# Minibinder design against a Geomicrobium GNAT acetyltransferase

This site asks a binder to satisfy charged and nonpolar groups that lie side by side. The target, a GNAT family acetyltransferase from an unclassified Geomicrobium, presents aromatic side chains on its strands, an acidic loop beside them, and other loops that carry arginine. A binder has to cover the rings while leaving each nearby charge either a partner or access to water.

Target sequence: MKMTPIHNEDENEVITFLLASTWPFHRSVSSSDEEYRKVFQSFYMNRNNQAFWIENDAEKVGLLVIEDINDDIPFIDMRLAERFRGQGLGKQCLHWATDYIFQLPQKKYRIEGHTKVANIAMRKTFHACGYVKEGYFRDAWENSDGSLEDCLCYAFIRRDWGKDTPTPLPVDELPF

The starting design is a 78-residue minibinder: MRYGVDPSQYGFRNRHFAQRKLERFRRLANKARAAGLDEVPLNEDQHKQLVAIAMLYPDHPLVQELAPAVDQAVEALQ

In silico complex, binder last:
């Protein structure tokens, strides 16, 4: 598995990739070429982000974005094309991204990922990579049709990096 | 679309995610103030994101707290 930087010249290929799958659990989803060209500039080419092709066996299988890479606590956005889902590729990508972020010259304190509760595959991927489910946010995600869904926050802290088990989250042990 | 900003493009309809972004802008504003700066040092993409959140959530307490930075971003995008 290899991560290849996305450049402005990749715009048409990224748009084609986005249009070729459905994305039931991600932000900024469209069936429009015009809308995805706006997203390419505002998200994938955003100068505060770093975007990559996820490559497996010389095939582009997904997109990875490290969001706010200059912040002390970057976010991760990861998506795989439909035919590559459910094959453990998400775990390999997230593991790579975690190491990449913590090896940056500016020390990062933690990494966050936000996902819908219904996104079972992403939740399993976070869990398998040692990310801790730190937050549950009821009615926090508004869909384009106005309906509301719950959001989860998973995080990995620098202190756990390179260790077999995460630092426990003692939220249920607190009296209030 | 105002100021060349389409607020639907950033995923800020996830209100929790939008709040996490606002907290980052507040942290940047606090650092700028501690450094004695008159303005928060933001790039164009950050200006667009801050304006996008302000368009979606004008009554959010953090948007109101960040009004000087929002005004700066609006001016920079004109």
């Amino acid at each position: 598995m290899k991560m290849t930087p996305i450049h402005n010249e990749d715009e048409n290929e990224v748009i084609t990739f986005l249009l070729a799958s459905t994305w039931p659990f991600h932000r900024s989803v469209s069936s429009s070429d015009e809308e995805y060209r706006k997203v390419f500039q505002s998200f994938y080419m955003n100068r505060n982000n770093q975007a990559f092709w996820i490559e497996n066996d010389a095939e582009k299988v997904g997109l990875l974005v490290i969001e706010d890479i200059n912040d002390d606590i970057p976010f991760i956005d990861m998506r795989l094309a439909e035919r590559f889902r459910g094959q453990g590729l998400g775990k390999q990508c997230l593991h790579w991204a975690t190491d990449y972020i913590f090896q940056l010259p500016q020390k990062k304190y933690r990494i966050e990922g936000h996902t819908k509760v219904a996104n079972i595959a992403m939740r399993k991927t976070f869990h398998a990579c040692g990310y801790v489910k730190e937050g549950y946010f009821r009615d926090a995600w508004e869909n384009s049709d106005g309906s509301l869904e719950d959001c989860l926050c998973y995080a990995f802290i620098r202190r756990d990096w390179g260790k077999d088990t995460p630092t426990p989250l003692p939220v249920d042990e607190l009296p209030f | 679309m105002r100021y060349g900003v389409d607020p639907s493009q950033y995923g800020f309809r996830n209100r929790h995610f939008a709040q996490r972004k606002l907290e980052r802008f507040r942290r940047l504003a606090n650092k700028a103030r501690a450094a004695g700066l008159d303005e928060v040092p933001l790039n164009e993409d950050q200006h667009k994101q801050l304006v996008a959140i302000a368009m979606l959530y004008p009554d959010h307490p953090l948007v109101q707290e960040l009004a000087p930075a929002v005004d700066q971003a609006v001016e920079a995008l004109q």

In the starting model, the binder's first helix lies across the strands and reaches target Asp68 and Asp71 in the acidic loop. The binder loop before that helix touches target Arg27, Ser28, Ser42 and Glu142, among others, while binder residues 43 to 46 meet target Asn46, Arg47 and Asn48. All structures and changes in binding described here are computed, not measured. Each round mutates the working design, meaning the best design so far, and is compared with it.

Round 1. As for R27H with N43T, the binder ends up with far worse predicted binding. Beforehand, binder Arg27 in the first helix forms a salt bridge with target Asp71, and binder Asn43, in a loop, rests against target Arg47 and hydrogen bonds to Asn48. The variant has no reliable modelled placement, so its contacts are unknown. A mostly neutral histidine would probably give up the salt bridge, but either mutation could be responsible. Neither is kept.

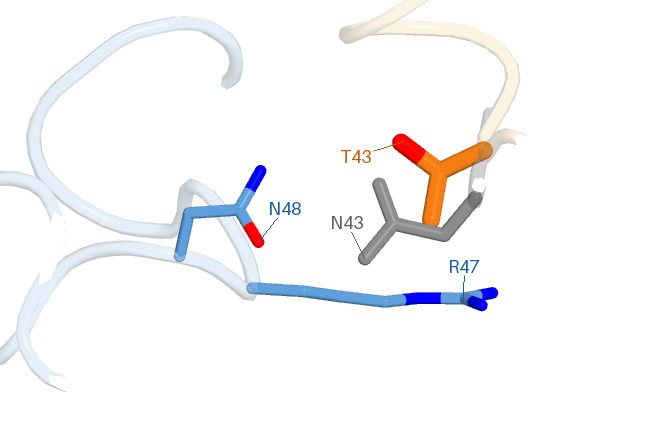
Binder mutation N43T is shown with the old side chain in gray, the new one in orange, and target Arg47 and Asn48 in blue. The close-ups each come from a single predicted structure, whose polar contacts are dashed; the description keeps to bonds found in a majority of the models.

Round 2. Predicted affinity following F17L and N43D turns out higher. In the first helix, binder Phe17 lies against target Arg27, Phe75 and His114, and the smaller leucine keeps Arg27 and Phe75 while leaving His114. Binder Asp43 retains the hydrogen bond to target Asn48 but loses the packing against Arg47. Leucine may fit more easily, and a negative charge may suit the neighbourhood of that arginine, though their contributions cannot be separated. Both mutations enter the working design.

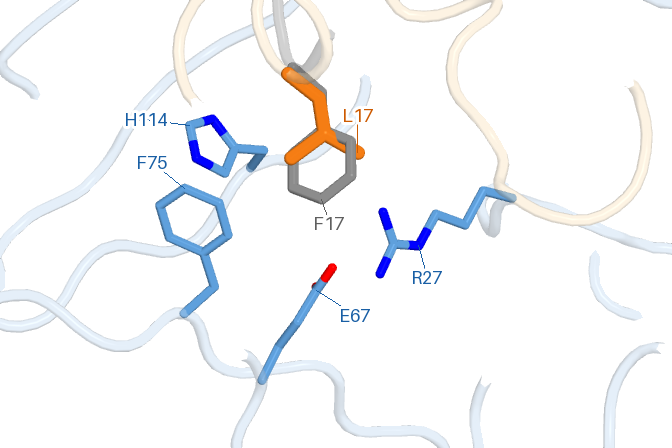
Binder mutation F17L is shown with target Arg27, Glu67, Phe75 and His114.

Round 3. The R24H variant's computed affinity, compared with that of the working design, is lower. Binder Arg24, in the first helix, forms salt bridges with target Asp68 and Asp71, lies against Asp71 and Phe75, and hydrogen bonds to the Ile73 backbone. Histidine still touches the aspartates and hydrogen bonds to Asp68, but the salt bridges and the contacts with Ile73 and Phe75 disappear. It probably lacks both the length and the charge for this spot, and Arg24 stays.

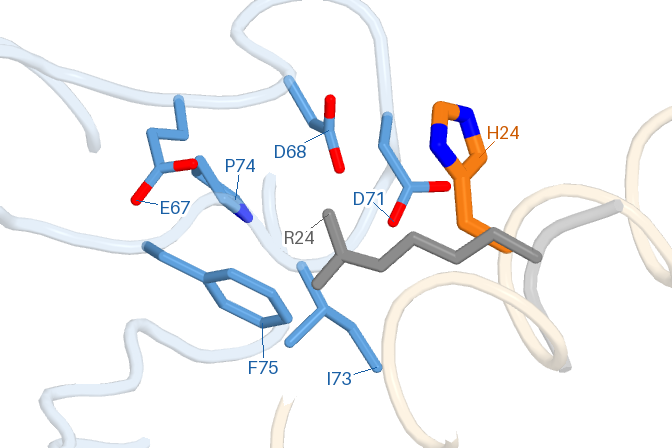
Binder mutation R24H is shown with target Asp68, Asp71, Ile73 and Phe75.

Round 4. According to the prediction, the Y10L variant binds the target worse than the working design. Binder Tyr10, in the loop before the first helix, rests on target Ser42 and makes a backbone hydrogen bond with target Arg27. Leucine only grazes these residues and Ser28. The broad ring may hold the loop where that hydrogen bond can form, so even a backbone contact can depend on the side chain. Tyr10 is retained.

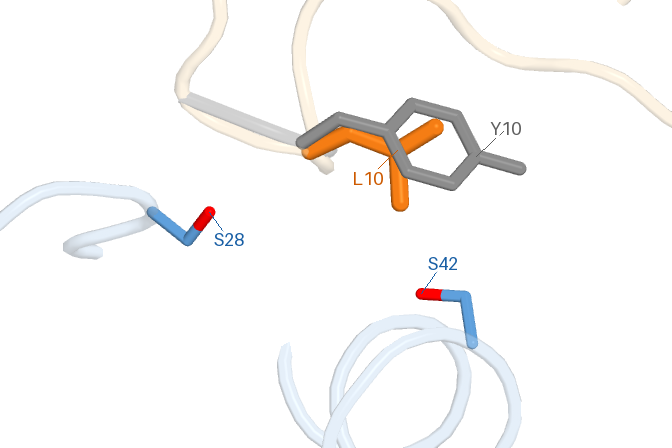
Binder mutation Y10L is shown with target Ser28 and Ser42.

Round 5. Modelled engagement of the target by the R24N variant wanes. Asparagine hydrogen bonds to target Asp68 and touches Asp71, but loses arginine's salt bridges and its reach to Phe75 and the Ile73 backbone. As with histidine, a short polar group seems a poor substitute for a long, positively charged one beside this acidic loop. The mutation is dropped.

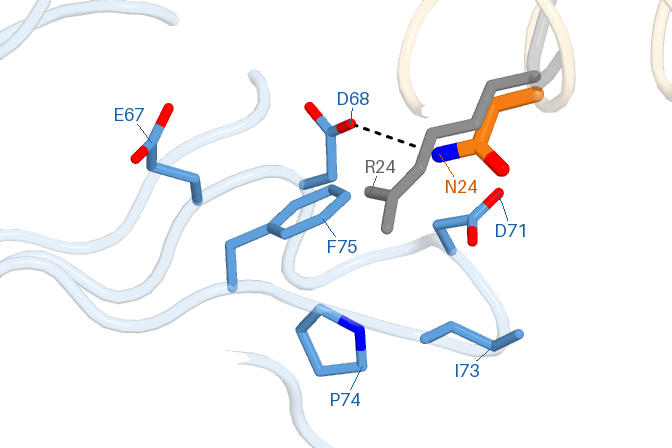
Binder mutation R24N is shown with target Asp68, Asp71, Ile73 and Phe75.

Round 6. A change is made to the binder, R27E, and the predicted outcome for binding is a steep decline. Binder Arg27 pairs with target Asp71, and the mutation reverses the charge facing that aspartate. The variant cannot be placed on the target with confidence, so repulsion from the acidic loop is an inference from chemistry alone. The binder keeps its arginine.

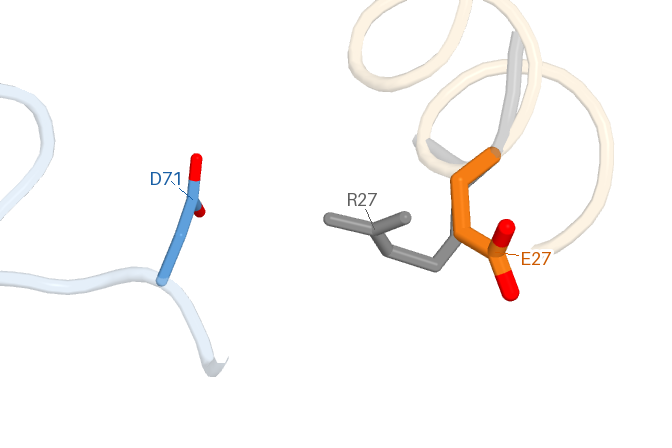
Binder mutation R27E is shown with target Asp71.

Round 7. As for R24L, the binder ends up binding worse in the prediction. Leucine sits against target Asp68 and Asp71 with none of arginine's salt bridges or its hydrogen bond to Ile73. Covering carboxylates with a hydrocarbon probably costs them water and offers nothing in return. Farther away, binder Gln9 and Gly11 lose their backbone hydrogen bonds with target Ser28. The working design is unchanged.

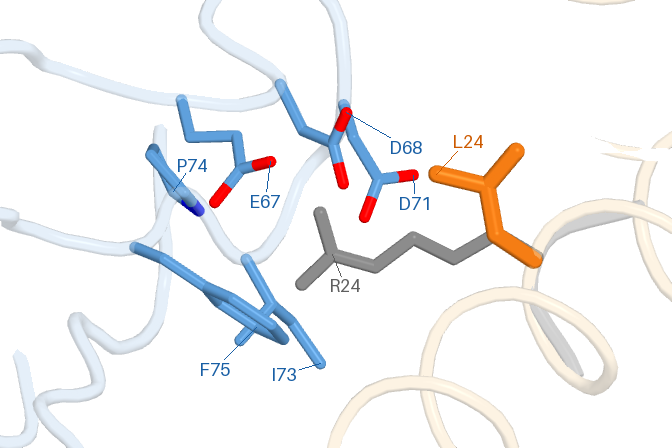
Binder mutation R24L is shown with target Asp68, Asp71, Ile73 and Phe75.

Round 8. Computed affinity following H16I and D45T turns out much lower. In the first helix, binder His16 touches target Phe137, and isoleucine adds Ala140 and Cys151. In the second helix, binder Asp45 holds target Arg47 through a salt bridge and a hydrogen bond to its backbone, whereas threonine keeps only the contact with Asn46. Binder Glu44 also loses its salt bridge to Arg47, while binder Asp43 gains one. The disruption around Arg47 is a plausible cause, but neither mutation is tested alone, and both are dropped.

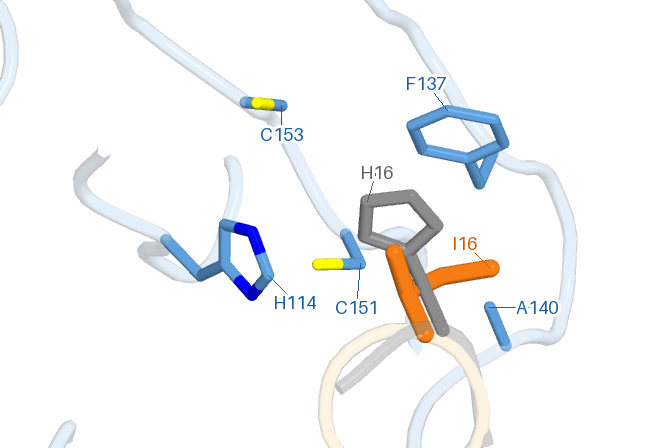
Binder mutation H16I is shown with target His114, Phe137, Ala140 and Cys151.

Round 9. With R20F and R27H together, expected affinity is far lower than that of the working design. Binder Arg20, in the first helix, lies against target Phe75 and pairs with Glu112, although it also sits near the like charge of target Arg110. Phenylalanine would remove attraction and repulsion alike, while histidine would probably break the bridge from binder Arg27 to target Asp71. No dependable bound structure emerges to separate these effects, and neither mutation is kept.

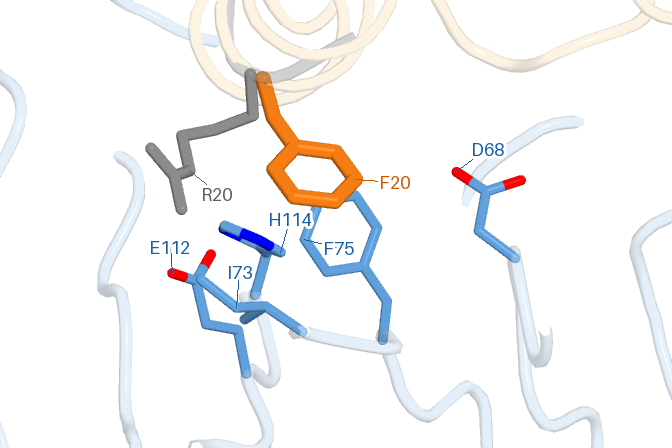
Binder mutation R20F, with the variant laid onto the earlier design's pose, is shown with target Phe75, Glu112 and His114.

Round 10. According to the prediction, the variant carrying D43L and D45E binds far worse than the working design. Binder Asp43 hydrogen bonds to target Asn48, which a leucine side chain cannot do. Glutamate preserves the charge of binder Asp45, but its extra carbon may misplace the carboxylate relative to the target Arg47 backbone. Both explanations are tentative because the variant's position on the target is uncertain. The aspartates remain.

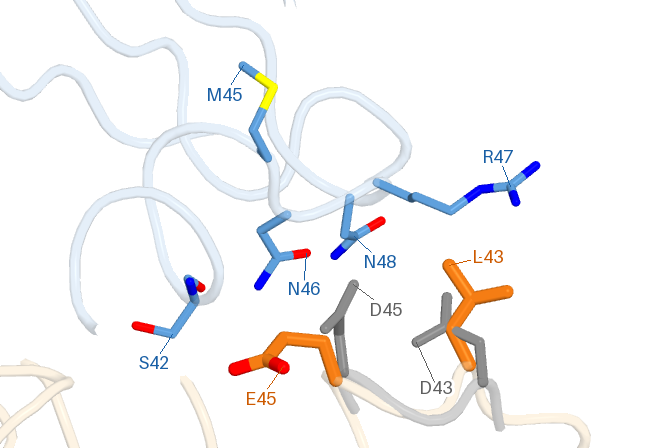
Binder mutations D45E and D43L are shown with target Asn46, Arg47 and Asn48.

Round 11. Predicted engagement of the target by the variant carrying Y10S and D43I falls sharply. Serine removes the binder ring that rests on target Ser42, and isoleucine removes the polar group that bonds to target Asn48. Weakening separate parts of the interface at once may explain the size of the loss, but the modelled complex is too uncertain to show new contacts. Both mutations are discarded.

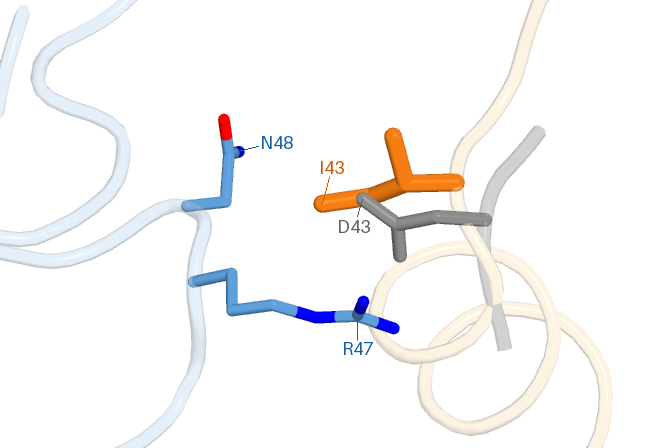
Binder mutation D43I is shown with target Arg47 and Asn48.

Round 12. The binder receives N14L and L17F, and the computed outcome for binding is a large decline. Binder Asn14, just before the first helix, lies against target Trp141, while binder Leu17 touches target Arg27 and Phe75. The variant yields no trustworthy arrangement, so contacts do not explain the result. The starting design accommodates Phe17, which casts some suspicion on N14L without isolating it. Neither is carried forward.

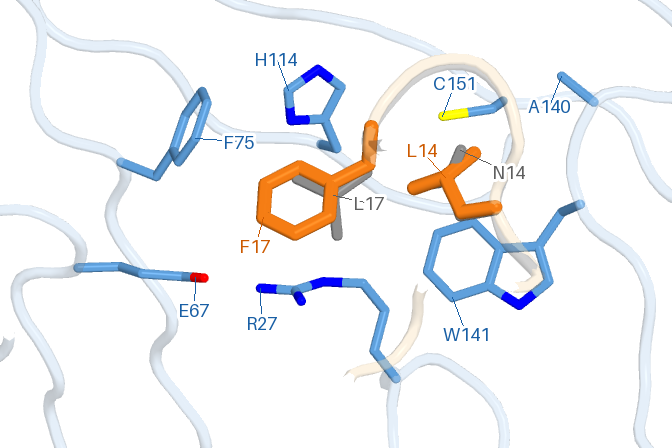
Binder mutations N14L and L17F are shown with target Arg27, Phe75, His114 and Trp141.

Round 13. As for Q9K, the binder ends up with much weaker predicted binding. Binder Gln9, in the loop before the first helix, makes a backbone hydrogen bond with target Ser28 and lies against Lys38. Lysine keeps that bond but leaves Lys38 for Ser42, gaining packing and a backbone hydrogen bond there. These contacts do not account for so large a loss, though a new positive charge near target Lys38 may be unfavorable. Gln9 stays.

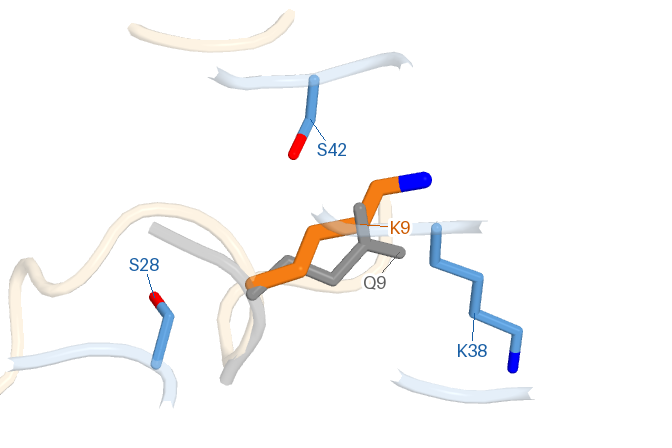
Binder mutation Q9K is shown with target Ser28, Lys38 and Ser42.

Round 14. Modelled affinity following D45W turns out far lower. Binder Asp45 fits against target Asn46 and engages both the backbone and the charge of Arg47. Tryptophan is bulky and uncharged, and the variant has no well-defined placement. Lost polar contacts, crowding or both could be responsible. With rounds 8 and 10, this suggests a preference for a short acidic side chain, and Asp45 is retained.

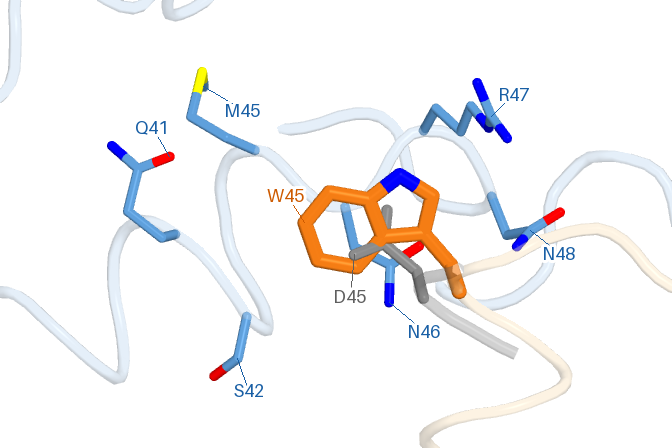
Binder mutation D45W is shown with target Ser42, Asn46, Arg47 and Asn48.

Round 15. With R13P and R24K together, predicted affinity is about the same as that of the working design. In the binder loop, proline keeps Arg13's main-chain hydrogen bond with target Glu142 and touches target Arg27, but gives up the salt bridge to Glu142. Binder Lys24 preserves the bridge to target Asp68, the bond to the Ile73 backbone and the contact with Phe75, while losing the bridge to Asp71. The mutations could each be neutral or could offset one another. The pair is not adopted.

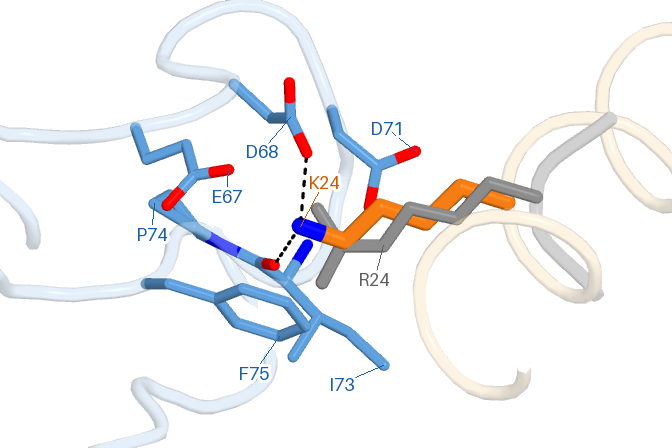
Binder mutation R24K is shown with target Asp68, Asp71, Ile73 and Phe75.

Round 16. According to the prediction, the H16V variant binds the target better than the working design. Where binder His16 touches only target Phe137, valine nestles against His114, Phe137 and Cys151. A compact, branched hydrocarbon appears to suit this largely nonpolar patch on the strands better than a polar ring. That hints that the similar isoleucine is not the main problem in round 8, although its extra bulk could matter. H16V joins the working design.

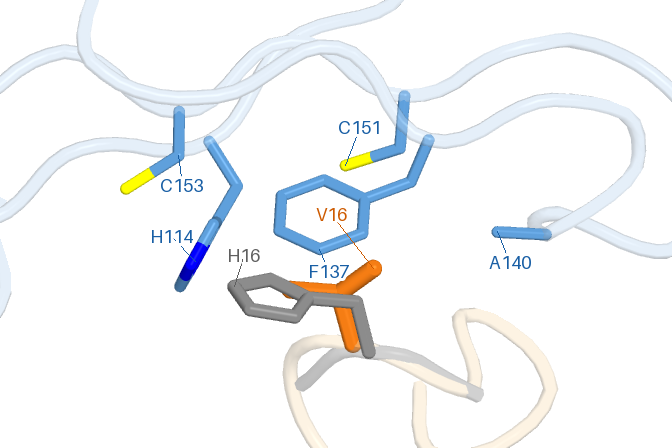
Binder mutation H16V is shown with target His114, Phe137, Ala140 and Cys151.

Round 17. Computed engagement of the target by the R24K variant intensifies. Lysine gives up arginine's salt bridge to target Asp71 but keeps the one to Asp68, hydrogen bonds to the Ile73 backbone, and lies along Asp68, Asp71 and Phe75. It supplies the charge and reach missing from histidine, asparagine and leucine, though the contacts do not show why it surpasses arginine. The contrast with round 15 could reflect the absence of Pro13 or the presence of Val16 in the binder. R24K is kept.

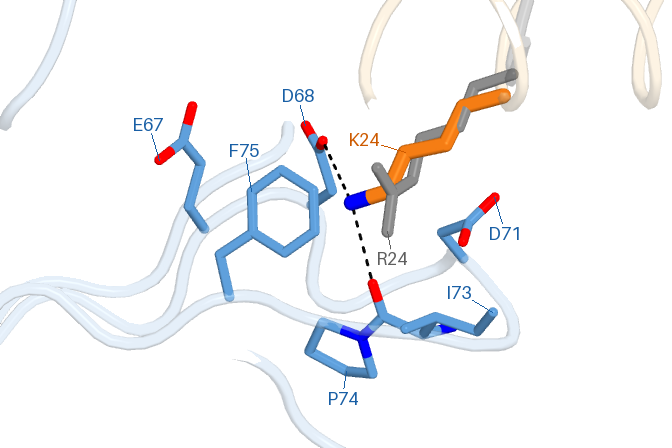
Binder mutation R24K is shown with target Glu67, Asp68, Asp71, Ile73 and Phe75.

The best design overall carries H16V, F17L, R24K and N43D. It is predicted to bind far better than the starting design, and its interface is modelled with confidence.

Final sequence: MRYGVDPSQYGFRNRVLAQRKLEKFRRLANKARAAGLDEVPLDEDQHKQLVAIAMLYPDHPLVQELAPAVDQAVEALQ

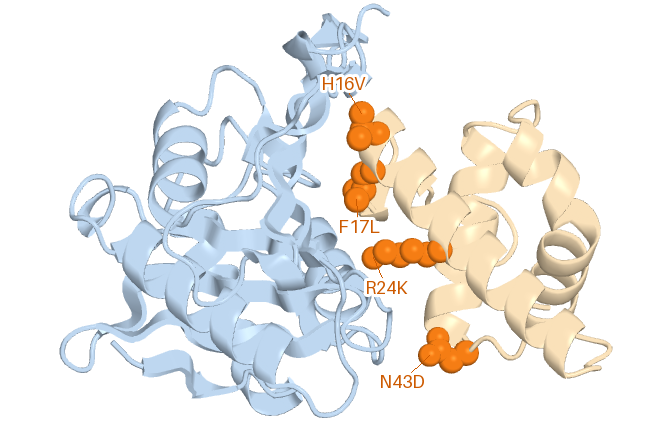
The whole final complex is shown with the target in pale blue, the binder in pale orange, and the side chains that differ from the start as orange spheres.

The predictions favor a first helix that offers modest nonpolar side chains to the target's strands and positive charge to its acidic residues. Binder Val16 covers target His114, Phe137 and Cys151, and binder Leu17 meets target Arg27 and Phe75, although leucine's benefit is seen only together with N43D. Binder position 24 does best with a long cationic side chain that reaches target Asp68 and the Ile73 backbone, with lysine ahead of arginine in the final setting. Binder Arg27 is favored opposite target Asp71. Binder Arg20, Lys21 and Lys31 extend the charge pairing in the final model, but none is tested alone.

On either side of that helix, the predictions favor keeping binder Gln9 and Tyr10 against target Lys38 and Ser42, and an acidic stretch at binder positions 43 to 45 facing target Arg47 and Asn48, with aspartate at 45. They disfavor shorter, neutral side chains at binder position 24, negative charge at 27, lysine at 9, leucine at 10 and tryptophan at 45. Hydrophobic residues at binder positions 14 and 43 also appear only in variants with much weaker predicted binding, though always alongside another mutation.